# Side-chain replacements in a minibinder against a pyridoxamine 5'-phosphate oxidase family protein

The target was a pyridoxamine 5'-phosphate oxidase family protein from Chitinophagales.

Target sequence: MSIKQLSDISKAMRNLDICMLTTVTNNGMLISRPMSNNRDVEYDGNSYFFTTDDTDMFKNLFENSAVNLTYIDAEQQLYISVTGKAKLIQNKTKLESHWVDELKQWYPEGINQRGIAMIHVKASRIKYWDKMEEGEIKKSLLSGKN

Starting binder: MKIEMTPKKQRKYDTIVEYYTENYPEDAEKYQTPEKQLEFSKELAEKGGEFQKRIYRYVAEAFQ

Predicted starting complex, target first:
């Protein structure tokens, strides 16, 4: 049945290659771009995206950490909206801990790639629409509490 | 030089401190005041890429 817990959200996200990431511009408008979704990781309320520090997304998040992640599975009529905040990571030790070799296709020099960075999005609110059903994941399930 | 702190300058300072704390935790003593933050941002801009230079410009303009 369609009880929506974090594990159900994780399963849905693992069906999708792409999510849309929305940031706030300097003049307070919203702008979105696609981001590759890591399908190999069970979602625990934290999303990590490699990028470079010359992107508008990275610059916008520096001045305003508010972010939304949108996941759309139109075939399943499932839509997920993640509200959260981003931390901007360029510390090499932290980048190494999240590196996977498949990223070399976009970052041939690995974590030594010029301007390489990572965005850590921590969810504070997850809403979903599953066909005719609408719901929200309880915040306590996002913090690592039992 | 002492920098006069307004609420707007304080918010910008705090934003930069959060970024530095995440990425340069071992240098914490170098950005604990606006004056130190300005100097540290300049140091990083001289050694770093375009984003570090952008931060230095942001800090320098904020604390004029």
């Amino acid at each position: 049945m369609s009880i929506k817990q974090l594990s159900d959200i994780s399963k849905a996200m693992r069906n999708l290659d792409i999510c849309m990431l929305t940031t706030v511009t300097n003049n307070g408008m919203l702008i979105s771009r696609p981001m590759s979704n890591n399908r190999d990781v069970e979602y625990d309320g934290n999303s990590y995206f490699f990028t470079t520090d010359d992107t508008d997304m990275f610059k916008n998040l520096f001045e305003n950490s508010a972010v939304n992640l949108t996941y759309i599975d139109a075939e399943q009529q499932l839509y997920i909206s993640v509200t959260g905040k981003a931390k901007l990571i360029q510390n090499k030790t932290k980048l190494e801990s999240h590196w996977v070799d498949e990223l070399k296709q976009w970052y041939p020099e690995g974590i030594n790639q010029r301007g390489i960075a990572m965005i850590h999005v921590k969810a504070s609110r997850i809403k979903y629409w599953d066909k005719m059903e609408e719901g929200e994941i309880k915040k306590s399930l996002l913090s690592g509490k039992n | 030089m002492k920098i006069e702190m307004t609420p707007k300058k304080q918010r910008k300072y705090d934003t930069i401190v959060e970024y530095y704390t995440e990425n340069y935790p071992e240098d914490a003593e170098k950005y604990q005041t606006p004056e130190k933050q300005l100097e540290f941002s300049k140091e990083l801009a001289e050694k770093g890429g375009e984003f570090q230079k952008r931060i230095y410009r942001y800090v320098a303009e904020a604390f004029q």

All structures and changes in binding were computed, not measured.

## 1. I16Q/F51R

This pair gave a large increase in predicted affinity and became the reference. In binder helix 1, Q16 lay against target F62, as isoleucine had. In helix 4, F51 had touched target D53, F58 and F62, whereas R51 rested on target Q90. The binder shifted, bringing its K8 and K12 into hydrogen bonds with target N26 and ending a like-charge approach between its R54 and target K59. The new placement may explain the gain, but neither replacement was isolated.

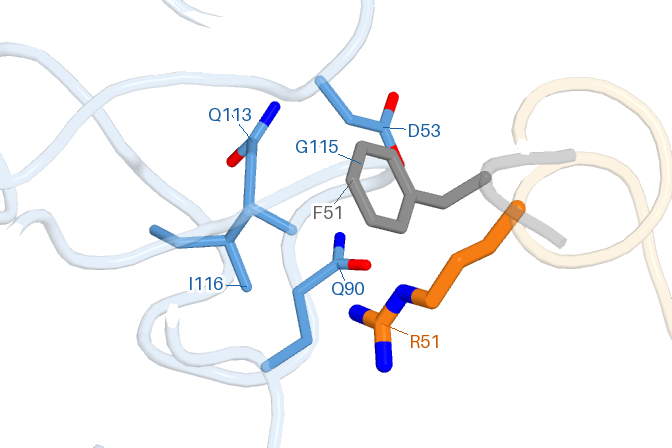
F51R near target D53 and Q90, with the old binder overlaid on the new pose (old side chain gray, new orange, target blue). In every panel, a dashed line is a polar contact in that particular model; the discussion ignores those that don't recur across predictions.

## 2. K8T/K12R

Predicted affinity was essentially unchanged, and the reference was kept. Both helix 1 positions lost their hydrogen bonds to target N26, while R12 preserved the salt bridge to target E63. The bonds to that target loop therefore seemed dispensable.

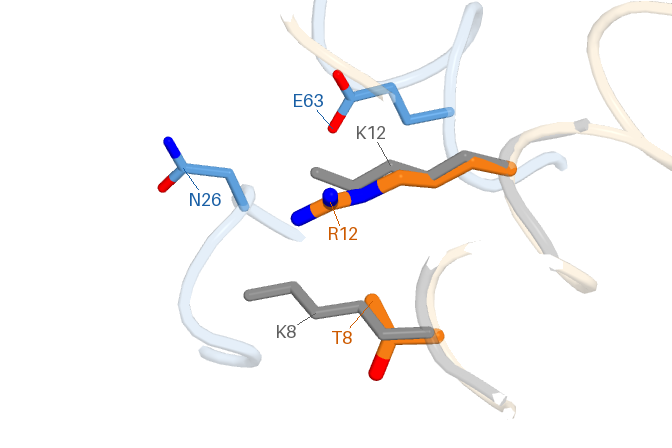
K8T and K12R with target N26 and E63.

## 3. E22Y/R51H/I55Y/E61D

The predicted effect was strongly negative, so the design was dropped. Binder Y22 still touched target I89 but, being uncharged, lost the salt bridge to target K94. H51 moved from target Q90 toward D53, R114 and G115. Y55 formed hydrogen bonds to target D53 and Q90 but left F62, and binder D61 remained peripheral. The new polar contacts apparently did not offset the losses.

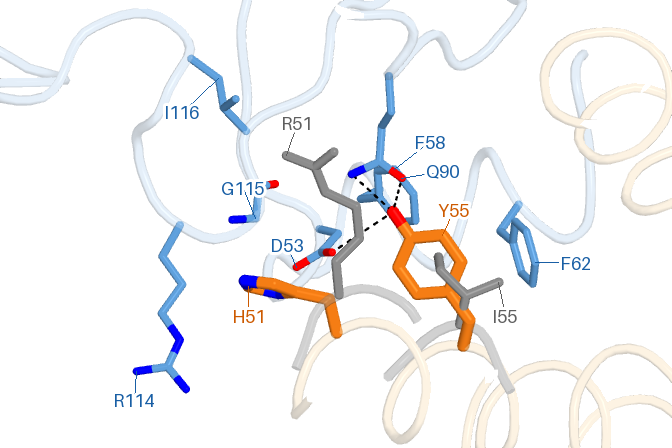
R51H and I55Y among target D53, F58, F62, Q90 and R114.

## 4. M5L/D27N

These replacements had no appreciable predicted effect and were not retained. Both lay in binder loops that made no lasting contact with the target before or after.

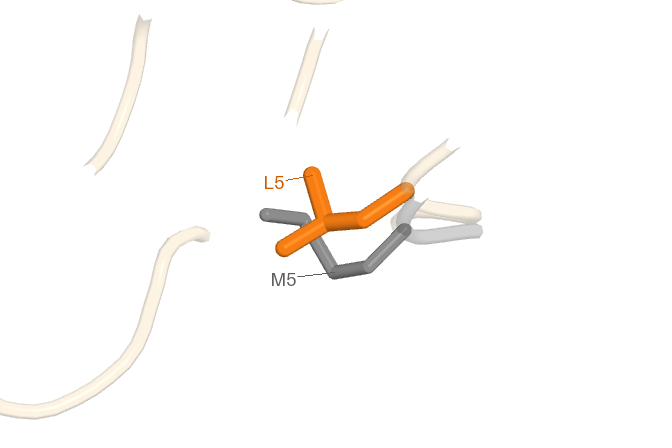
M5L, with no target residue close enough to draw.

## 5. Y19H/A62N

Predicted affinity fell sharply, and the reference stood. Binder Y19 had lain across target F62, L88 and Q90 and hydrogen-bonded to Q90; the smaller histidine reached only F62. Binder A62 had merely grazed target E63, so the loss more likely arose at position 19.

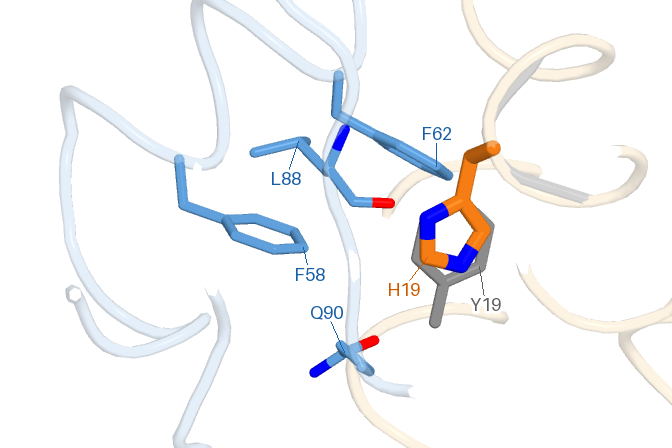
Y19H beside target F62, L88 and Q90.

## 6. T15S/E18I

Predicted affinity increased, making this design the reference. Binder T15 had hydrogen-bonded to the backbone of target E63. S15 instead bonded to the backbone of target L61, F62, N64 and S65, where a helix runs into a loop, and binder Q16 gained a main-chain bond to F62. Without threonine's methyl group, the hydroxyl may have fitted more closely. Binder I18 packed against target K87, which glutamate had only brushed, plausibly using the lysine's hydrocarbon stem. Either replacement could have contributed.

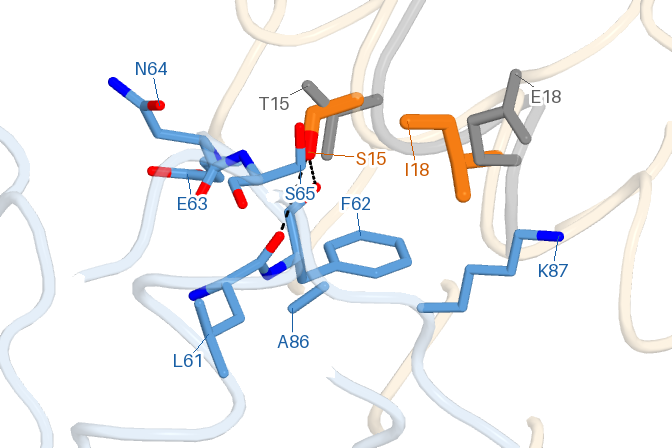
T15S and E18I along target L61 to S65 and K87.

## 7. Y19S/E22R

A large decrease in predicted affinity ruled out this pair. No reliable complex was modelled, so the new contacts were unknown. Serine removed the ring that had covered target F62, L88 and Q90, while arginine put a positive charge where binder E22 had paired with target K94.

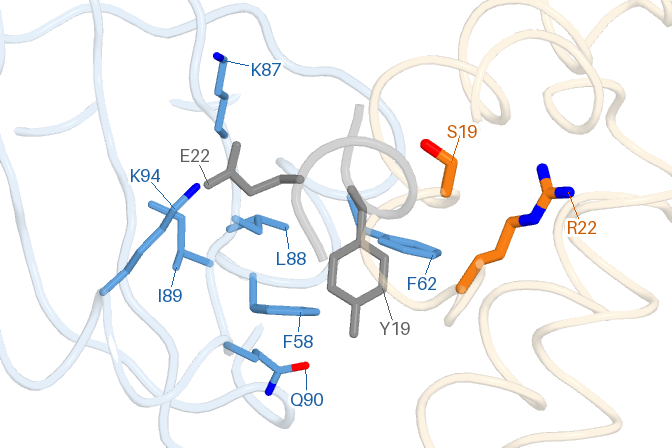
Y19S and E22R overlaid on the reference pose, near target F62, Q90 and K94.

## 8. K8N/I18L/N23R/Y58F

The predicted effect was markedly negative, and the design was discarded. Its placement was uncertain. Binder N23 had hydrogen-bonded to the backbone of target L88, Q90 and N91, an arrangement the longer arginine probably could not reproduce. Y58F removed the hydroxyl that likely bonded to the backbone of target D53. The other replacements altered binder residues facing target N26 and K87, and no single cause could be assigned.

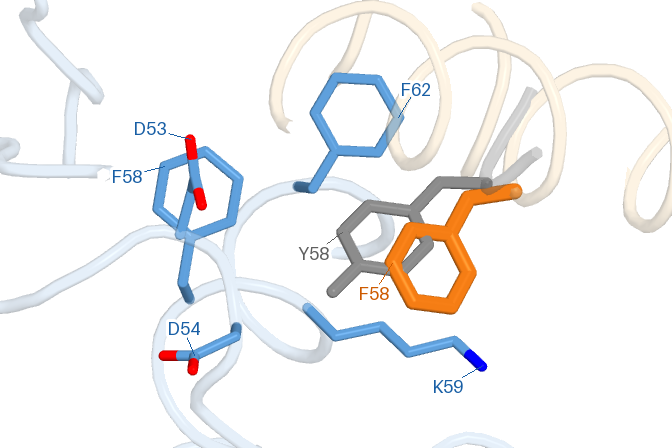
Y58F overlaid on the reference pose, near target D53, F58, K59 and F62.

## 9. K12Y/I55M

Predicted affinity decreased, leaving the reference in place. Binder Y12 touched target E63 but lost both the salt bridge to it and the hydrogen bond to target N26. M55 kept isoleucine's contacts with target F58 and F62, and binder R51 gained a salt bridge to target D53. Since R12 had been tolerated without the N26 bond, the missing charge was a plausible cause.

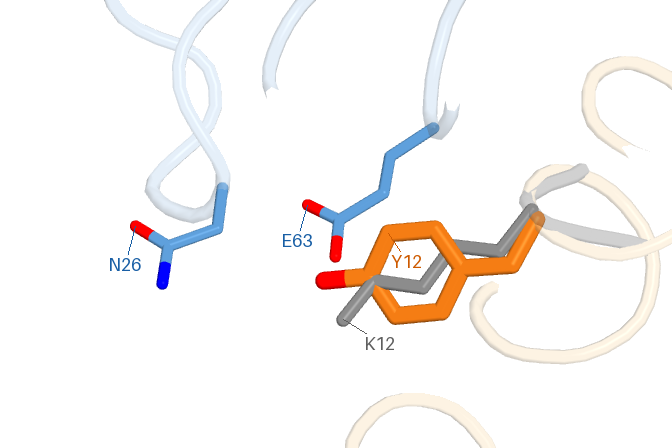
K12Y with target N26 and E63.

## 10. K12D/Y19F/V59N/A62E

This combination greatly lowered predicted affinity and was set aside. It yielded no dependable binding arrangement. Binder D12 and E62 placed negative charges at positions that had faced target E63, inviting repulsion. F19 lacked the hydroxyl for bonding to target Q90, and N59 made a hydrophobic contact with target F62 polar.

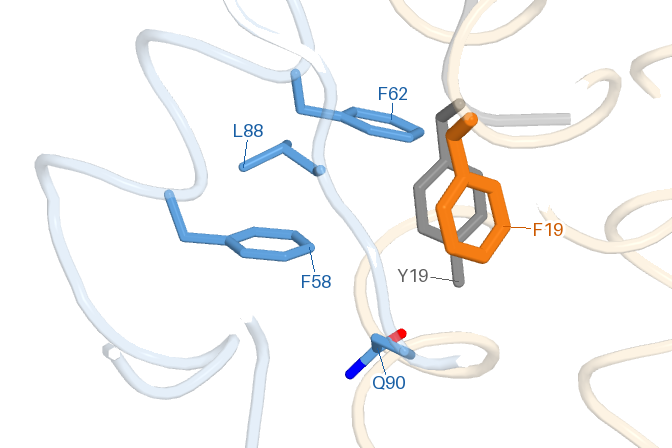
Y19F overlaid on the reference pose, near target F62, L88 and Q90.

## 11. E22F/R51I/Y58F/V59T

Predicted affinity dropped steeply, and nothing was carried forward. The binder could not be placed with confidence. The replacements removed its charge opposite target K94, its arginine on Q90 and its hydroxyl near D53, and added a polar group beside F62. Their separate effects were unresolved.

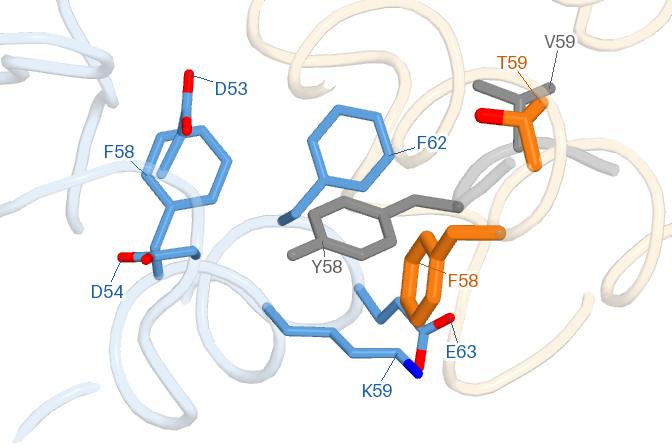
Y58F and V59T overlaid on the reference pose, near target D53, F58 and F62.

## 12. E22F/Y58I

The reference was kept after a large negative predicted effect. Binder F22 lost the contact with target I89 and the salt bridge to K94, which it now scarcely reached. I58 still lay against target F58, K59 and F62, and also E63, but had no hydrogen bond to D53. Hydrophobic contact alone appeared insufficient at one or both positions.

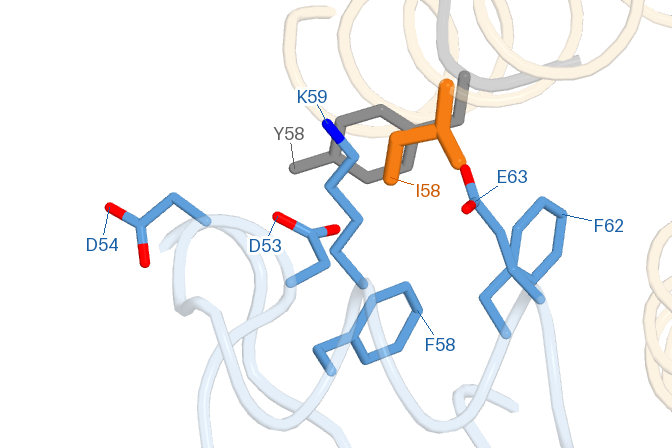
Y58I among target D53, F58, K59, F62 and E63.

## 13. I18D/E50R

Predicted affinity decreased substantially, and the pair was rejected. Binder D18 touched target K87 without forming a salt bridge. In helix 4, binder E50 had paired with target R114, whereas R50 brought two positive charges together. The salt bridge from binder E61 to target K59 also disappeared. Repulsion and poorer packing on K87 may both have mattered.

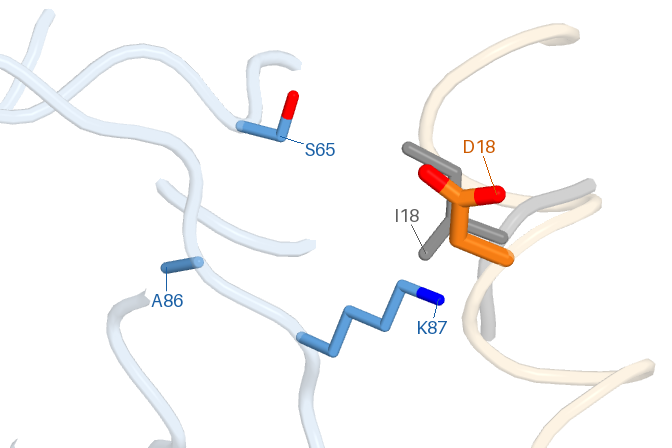
I18D near target S65, A86 and K87.

## 14. Y13F/D14E/Q32K/Q52E

The predicted effect was positive, and this design became the reference. None of these positions, in binder helices 1, 2 and 4, held a persistent target contact before or after. Elsewhere, binder K8 gained a hydrogen bond to target N26, and binder E50 packed against target R114. Any influence was presumably indirect, as the contacts did not clearly explain the gain.

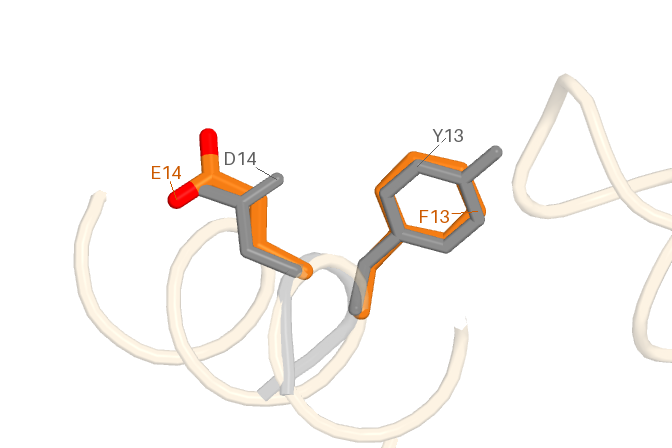
Y13F and D14E, with no target residue close enough to draw.

## 15. Y19F/E61F

These replacements reduced predicted affinity and were not adopted. Binder F19 covered target F62, L88 and Q90 but lost the hydrogen bond to Q90. F61 gave up the salt bridge to target K59. Hydrogen bonds from binder K8, Q16 and N23 were also lost, suggesting a looser fit along helix 1.

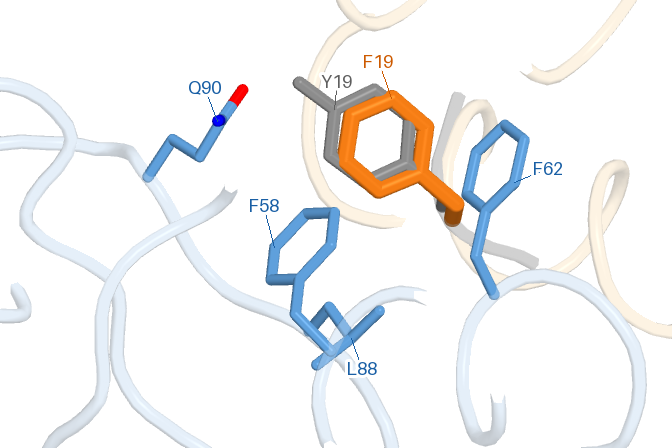
Y19F beside target F62, L88 and Q90.

## 16. E22L/N23R

A large fall in predicted affinity left the reference unchanged. No credible pose emerged. The replacements removed both the binder's carboxylate opposite target K94 and its short amide beside the backbone of target L88, Q90 and N91, probably loosening this end of helix 1.

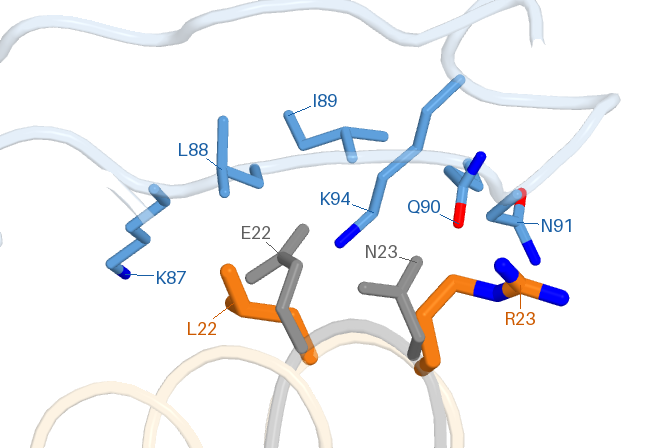
E22L and N23R overlaid on the reference pose, near target L88 to N91 and K94.

## 17. R54Q/E61D

Predicted affinity stayed about level, so the reference was retained. Binder Q54 touched target D53 without arginine's salt bridge. D61 kept the bridge to target K59, although it approached the like-charged E63. Binder E50 lost its contacts with target R114, while binder R51 gained a hydrogen bond to the Q90 backbone. The bridges to D53 and R114 thus seemed nonessential.

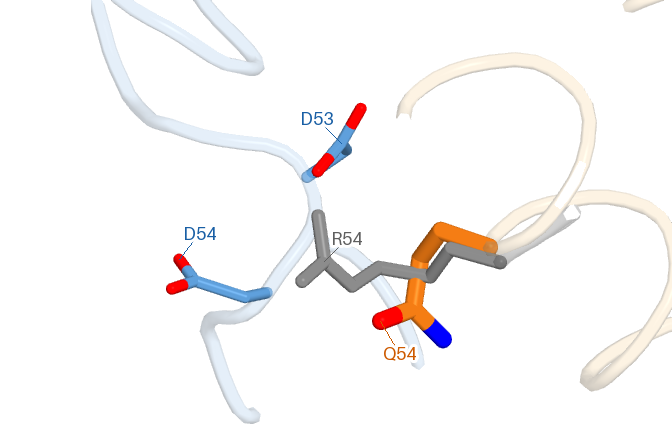
R54Q with target D53 and D54.

## Final design and target preferences

Design 14 was the best overall, with a confidently modelled interface and far higher predicted affinity than the start. It carried Y13F/D14E/T15S/Q16 through the replacements Y13F/D14E/T15S/I16Q/E18I/Q32K/F51R/Q52E.

Final binder: MKIEMTPKKQRKFESQVIYYTENYPEDAEKYKTPEKQLEFSKELAEKGGEREKRIYRYVAEAFQ

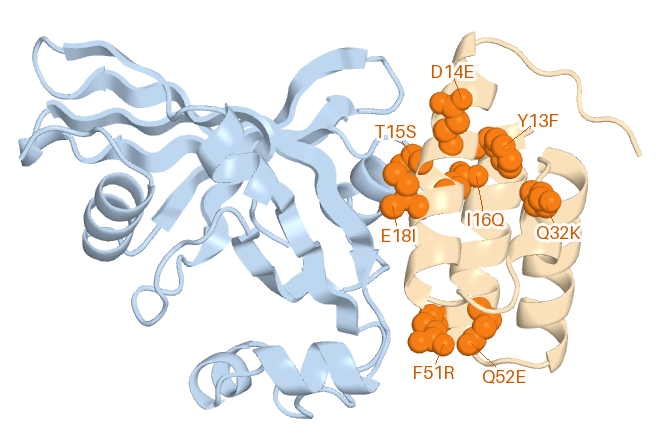
The final complex, with the target pale blue, the binder pale orange and replaced side chains as orange spheres.

The predictions favored a binder that surrounded target F62 with Q16, Y19, I55, Y58 and V59 and secured that packing with polar contacts. Tyrosine suited binder positions 19 and 58, offering both a ring and a hydrogen bond, to target Q90 and D53 respectively. Binder S15 and N23 supplied short polar side chains for the target backbone, I18 a hydrophobic surface for target K87, and R51 a long side chain against target Q90. Favored charges were negative at binder position 22 opposite target K94, positive at 12 opposite E63, and negative at 61 opposite K59.

Binder positions 5, 8, 27 and 54 tolerated the replacements tried. Every design that replaced binder Y19, E22, N23 or Y58 lost predicted affinity, as did those placing like charges opposite target E63, K94 or R114. The predictions argued against such changes, although each was tested only alongside other replacements.